User: What surface does this nanobody cover on its target, a quercetin dioxygenase-like cupin family protein from Actinomycetes?
Target: MAVVRATAEPVEMHGFRFTPLASPSRGTTTLAMWTVTAPPGASSPRHSMTEEEVLLVQRGRVVAHVGDASWELAAGDGVVVPPGEEFLLDNPFDEPADLLACTTAGMRARVGGAEITPPWAL
Starting binder: QVQLQESGGGLVQAGGSLRLSCAASGRTSSIKSVGWFRQAPGKEREFVATVFWKIPMEVYADFVKGRFTLSRDNAKNMVYLQMNSLKPEDTAVYYCGASNRNLWLNREEEYDYWGQGTQVTVSS

Predicted starting complex, target first:
Amino acid sequence: MAVVRATAEPVEMHGFRFTPLASPSRGTTTLAMWTVTAPPGASSPRHSMTEEEVLLVQRGRVVAHVGDASWELAAGDGVVVPPGEEFLLDNPFDEPADLLACTTAGMRARVGGAEITPPWAL
Amino acid sequence: QVQLQESGGGLVQAGGSLRLSCAASGRTSSIKSVGWFRQAPGKEREFVATVFWKIPMEVYADFVKGRFTLSRDNAKNMVYLQMNSLKPEDTAVYYCGASNRNLWLNREEEYDYWGQGTQVTVSS
Repeated sequence: MAVVRATAEPVEMHGFRFTPLASPSRGTTTLAMWTVTAPPGASSPRHSMTEEEVLLVQRGRVVAHVGDASWELAAGDGVVVPPGEEFLLDNPFDEPADLLACTTAGMRARVGGAEITPPWAL
Repeated sequence: QVQLQESGGGLVQAGGSLRLSCAASGRTSSIKSVGWFRQAPGKEREFVATVFWKIPMEVYADFVKGRFTLSRDNAKNMVYLQMNSLKPEDTAVYYCGASNRNLWLNREEEYDYWGQGTQVTVSS
């Protein structure tokens, strides 16, 4: 049993802010969850993950690019990104967006020819 | 405003090891990441590895395959690249670069400062 407190410091990468919530170092065994803040104009690198990722929009709007398809998502909407699928999160709008992200503990990301273990999921 | 100096290159036989160092001086408090790139004769400069000053994350190019390890000494403004199990294909000039940003940097245009490079030669 663990209590998750809203006290973690955000990590800023590529203009986005990632705030750990529930992860193995914070008391989980199988899940990793964090929040994402996407400022106006922010765009992530194109990347894929080794595990399924679910993103839920809590505030604002984003465009989710999954493979060749794109989806505008508003608060209450979400996207399921399969393992290995190329993904890019984009906020081309003039307001910030907040998202909740969830995946399997042990997830790794790939960006170009490199593999990354995101610290907000550890 | 930031100067970078690589050292530790040299000639080594295949299977050997070298430890490269990147020393940062000048206005180093603004540095957020340090990356290693390499350039073989006739080839484009390619990404090797990146470490971040305050984020516990290291990024390695796929060809590294666990053979290279980054470490850092923030007090001395030093980044090290331990290179093990070296192959002739690793022969190149190795450059360190520094960025004032936390980016997933595998592209050289994202780095703001560069060293002069250190030659690594791996003989068969």

Expert: It covers target V11 to H14, P45 and H47, and a stretch from R110 to P119, mainly using CDR2 and CDR3. Numbering is sequential along each chain, not an antibody scheme. Every structure and binding effect here is a model's prediction, with no experiment behind it.

User: Binder W53, in CDR2, has no steady target contact. Does W53L weaken or strengthen the grip?

Expert: It strengthens the predicted grip and becomes the parent, the design that further edits build on. Leucine makes no steady contact either, so contacts don't explain the gain.

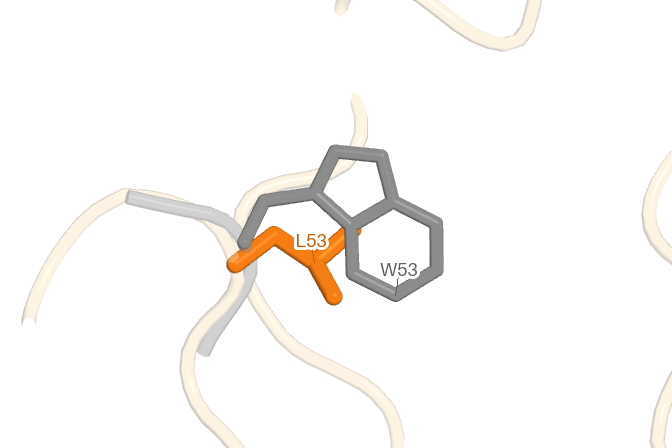
W53L, with no target residue near enough to draw; close-ups show old side chains gray, new ones orange and target residues blue. In every panel, a dashed line is a polar contact in that particular model; the text follows the consensus of the predictions, so the two can differ.

User: In CDR3, W104 lies against target M13, H14, P45, H47, A109, V111 and I116, and hydrogen-bonds to H14. Should W104F be avoided?

Expert: On this parent, yes: predicted binding drops. Phenylalanine loses H47, A109 and one of two hydrogen bonds to H14. Elsewhere, binder Y60 gains a backbone bond to target E115, while binder I55 leaves target P119. The smaller ring probably fills this site less well in the present loop.

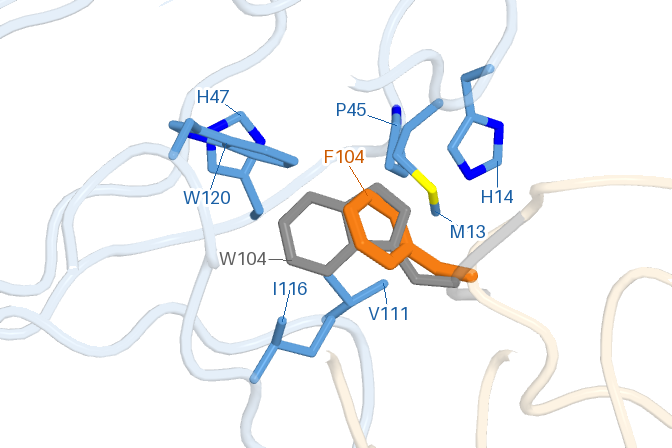
W104F with target M13, H14, P45, H47, V111, I116 and W120.

User: P56 in CDR2 touches target P119, and L105 in CDR3 touches target H14 and P45. Where does P56M/L105V land relative to the parent?

Expert: Far below it in the predictions, with no reliable binding pose. Losing proline may loosen CDR2, or valine may be too short, but the effects can't be separated.

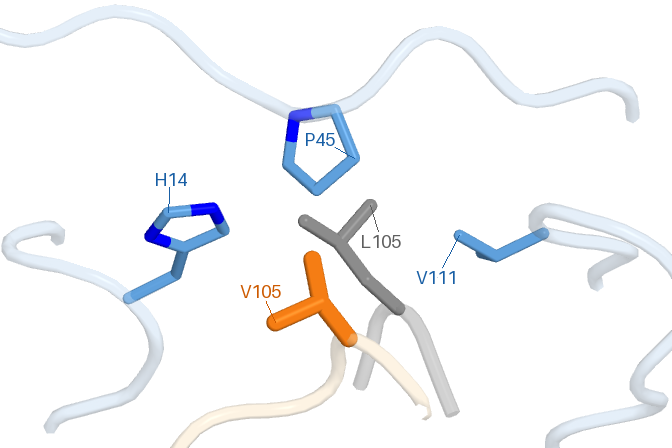
L105V with target H14, P45 and V111.

User: W104 has its broad contacts, and neighboring N106 grazes target V111 and A114. Should I expect W104F/N106G to leave binding intact or change it?

Expert: Expect a change for the better, making this the parent. F104 keeps the backbone bond to target H14 and rests on V111, A114 and I116. G106 has no steady contact, and binder I55 gains target M13. Since W104F alone loses ground, glycine makes the difference here, perhaps by letting the loop reseat the ring.

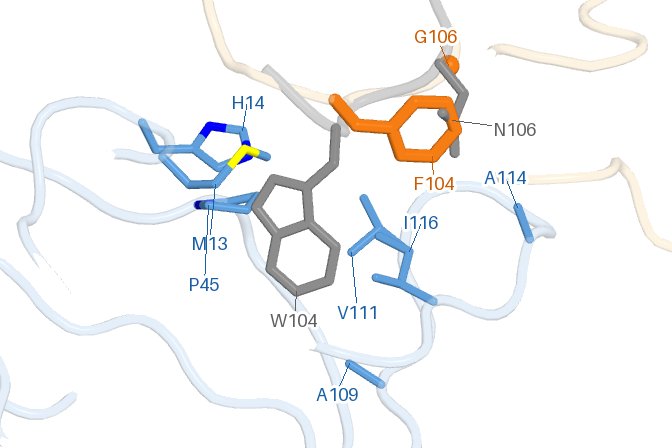
W104F/N106G with target M13, H14, P45, A109, V111, A114 and I116.

User: N102 in CDR3 touches target M13 and pairs backbones with H14, while L105 rests on H14 and P45. Does N102H/L105H loosen or tighten the grip?

Expert: It loosens it, as modelled. H102 keeps those contacts and adds a hydrogen bond to target E12's backbone, and binder F47 gains target A114. H105 retains only P45. A polar ring may replace leucine poorly, though neither edit is isolated.

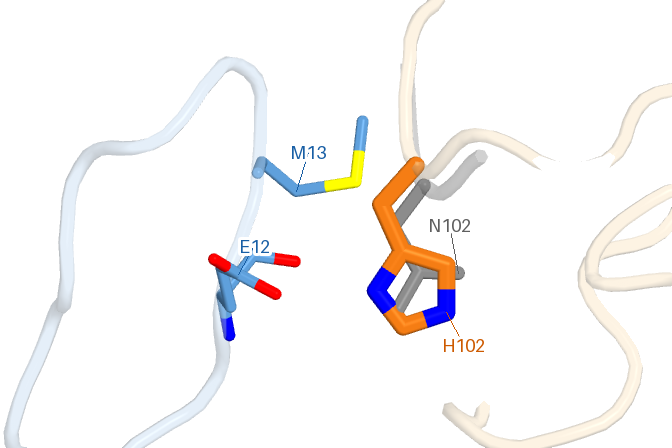
N102H with target E12 and M13.

User: L103 touches target H14, and F104 sits on V111, A114 and I116. Is L103W/F104Y one to avoid?

Expert: Yes, predicted binding falls sharply. W103 still touches H14, but Y104 loses A114, and binder I55 loses target M13. Extra bulk, or a hydroxyl in a nonpolar patch, may be responsible.

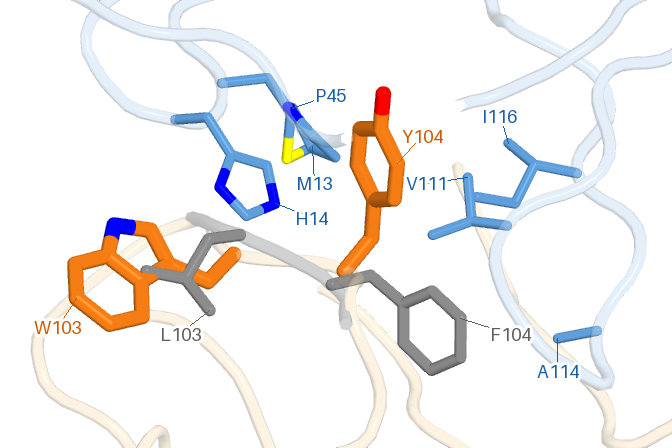
L103W/F104Y with target M13, H14, P45, V111, A114 and I116.

User: Starting from those same contacts, where does the L103I/F104L variant land?

Expert: Below the parent, by prediction. I103 only brushes target M13 and H14. L104 gains those two but gives up V111 and A114. Binder L105 picks up V111, while binder I55 and M57 lose M13. Both edits stay hydrophobic, suggesting that shape matters too.

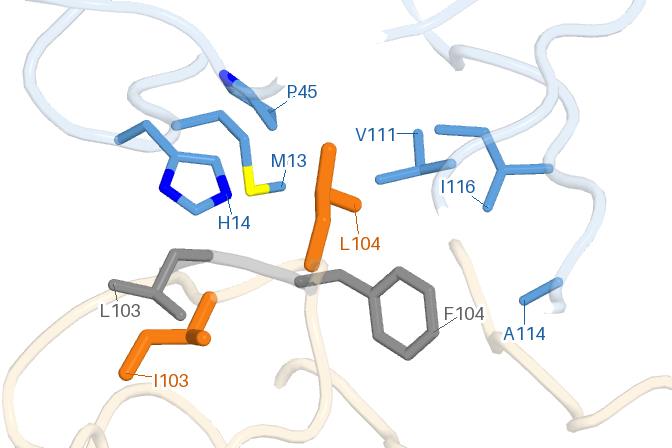
L103I/F104L with target M13, H14, P45, V111, A114 and I116.

User: In CDR2, F52 leans on target M13 and V59 on target I116. Would F52L/V59N leave binding intact?

Expert: No, the prediction is much worse, and no pose is trustworthy. Shrinking one hydrophobic contact and making the other polar plausibly undermines CDR2's hold, though either edit could dominate.

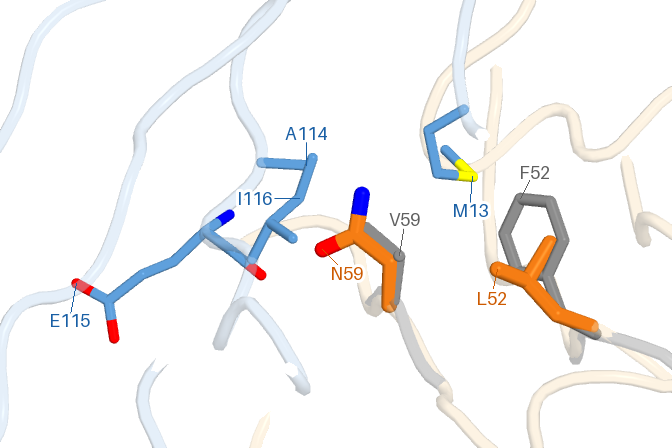
F52L/V59N laid onto the parent's pose, with target M13, A114, E115 and I116.

User: S99 in CDR3 makes no lasting target contact. Does S99M weaken or strengthen the grip?

Expert: Neither, the computed grip is essentially unchanged, so the parent stays. Methionine also makes no steady contact, which may explain the tolerance.

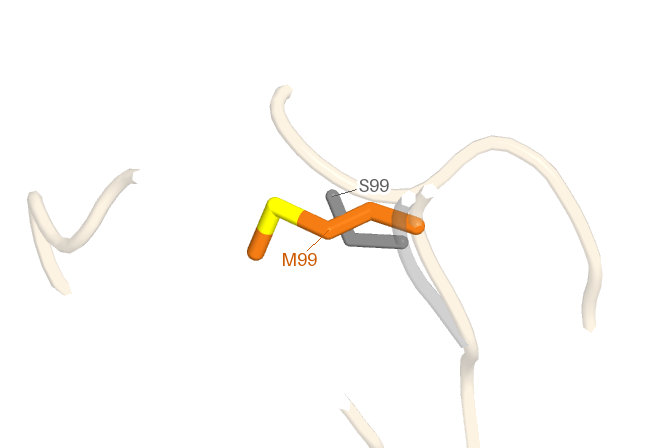
S99M, with no target residue near enough to draw.

User: V59 touches target I116, and N102 meets target M13 and H14. Should I steer clear of V59A/N102Y?

Expert: Yes, predicted binding drops steeply, leaving no dependable pose. Alanine may fall short of I116, or tyrosine may disturb the backbone pairing with H14.

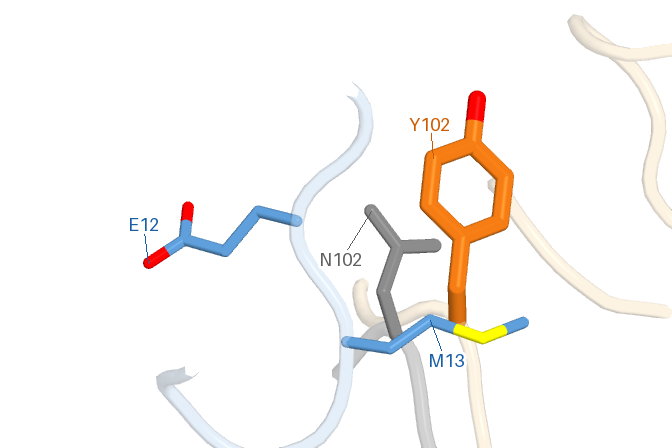
N102Y with target E12 and M13.

User: I55 in CDR2 contacts target V11, M13 and P119. Where does I55H place against the parent?

Expert: It is predicted to fall below it. Histidine keeps only V11. These three nonpolar residues probably suit a branched hydrocarbon better than a polar ring.

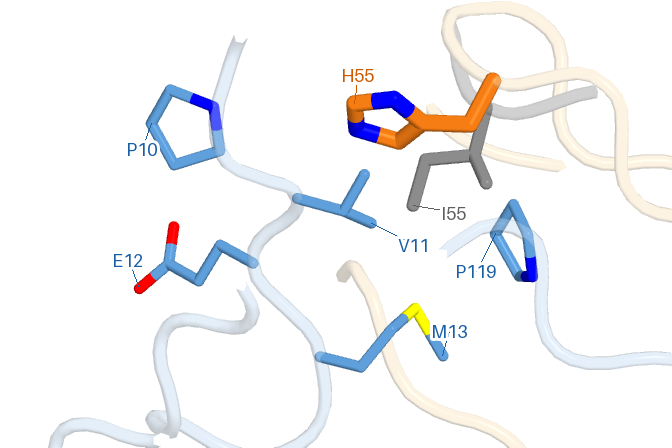
I55H with target P10, V11, E12, M13 and P119.

User: L103 lies on target H14, and F104 on V111, A114 and I116. Should I expect L103K/F104W to change binding?

Expert: Yes, for the worse in the model. Both new residues keep those partners, though binder I55 loses target M13. The contacts explain little; lysine's charge or tryptophan's fit beside G106 could be the cost.

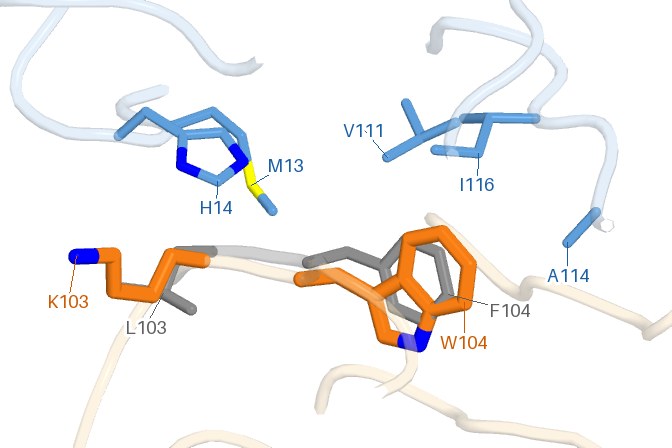
L103K/F104W with target M13, H14, V111, A114 and I116.

User: Besides that nonpolar patch, F104 has its backbone bond to target H14. What does F104Q do to the grip?

Expert: It greatly weakens the predicted grip, and no convincing pose emerges. Glutamine could offer the same backbone bond, so the likely cause is a polar amide replacing the ring against hydrophobic side chains.

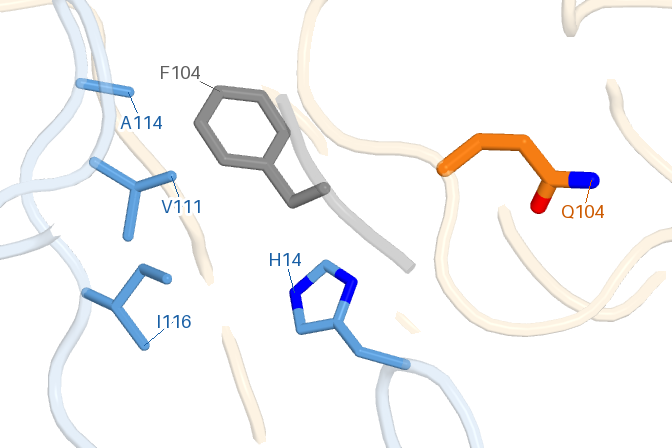
F104Q with target H14, V111, A114 and I116.

User: N102 meets target M13 and H14, and F104 covers V111, A114 and I116. Should N102D/F104L be avoided?

Expert: Yes, computed binding falls a long way, with no reliable pose. Aspartate might be repelled by target E12, but leucine also removes the ring, so the cause is uncertain.

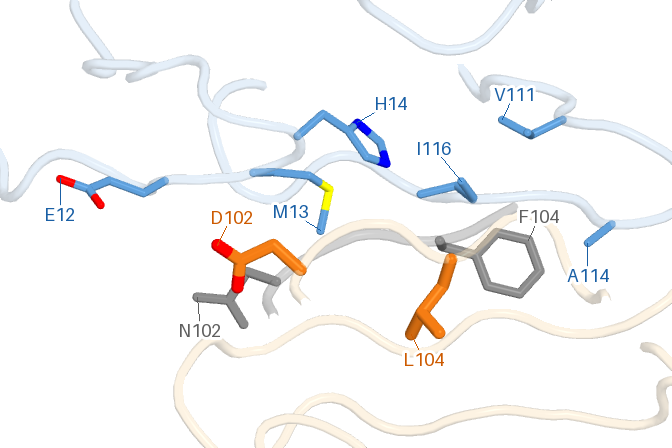
N102D/F104L with target E12, M13, H14, V111, A114 and I116.

User: Neither S99 nor the binder's E110, both in CDR3, steadily touches the target. Where does S99M/E110D land?

Expert: Above the parent in the predictions, so both edits are kept. Neither new residue makes steady contact, but F104 gains target M13, H14 and W120. Binder I55 and M57 lose M13, and binder P56 loses target P119. Since S99M alone is neutral, E110D or the pairing probably helps, perhaps by reshaping CDR3.

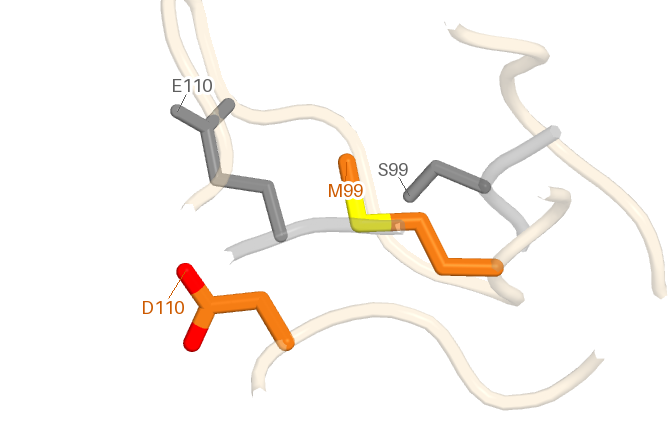
S99M/E110D, with no target residue near enough to draw.

User: Which design is best overall?

Expert: That last variant, carrying W53L/S99M/W104F/N106G/E110D. It is predicted to bind far better than the start, with a confidently modelled interface.
Final binder: QVQLQESGGGLVQAGGSLRLSCAASGRTSSIKSVGWFRQAPGKEREFVATVFLKIPMEVYADFVKGRFTLSRDNAKNMVYLQMNSLKPEDTAVYYCGAMNRNLFLGREEDYDYWGQGTQVTVSS

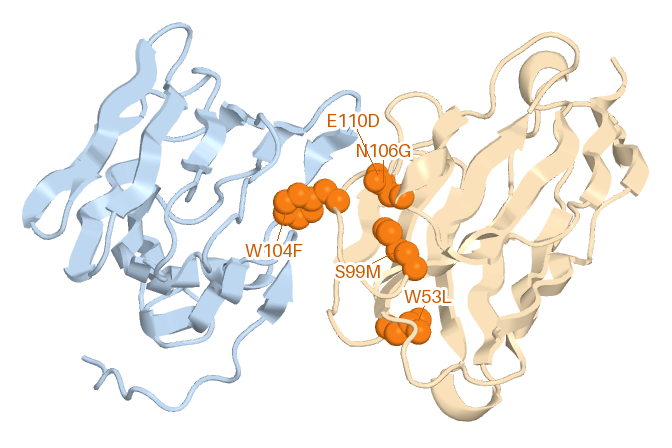
The final complex, with the target pale blue, the binder pale orange and side chains differing from the start as orange spheres.

User: What does this target want from a binder?

Expert: The predictions favor hydrophobic coverage framed by backbone hydrogen bonds. In CDR3, phenylalanine at 104, paired with glycine at 106, covers target M13, H14, I116 and W120. Leucine at 103 meets H14, and leucine at 105 meets V111 and A114. A small, neutral N102 bonds to the backbones of target E12 and H14.

In CDR2, they favor nonpolar F52, I55, M57 and V59, against target M13, V11, P119 and I116 respectively. Framework D62 supplies a salt bridge to target R110 and a backbone bond to G113, though no variant probes it.

The predictions argue against histidine at 55 and glutamine at 104 and, less certainly because those edits come in pairs, against replacing F52, P56, V59, N102, L103 or L105. They favor keeping those contacts and adjusting nearby loop residues that touch the target little or not at all.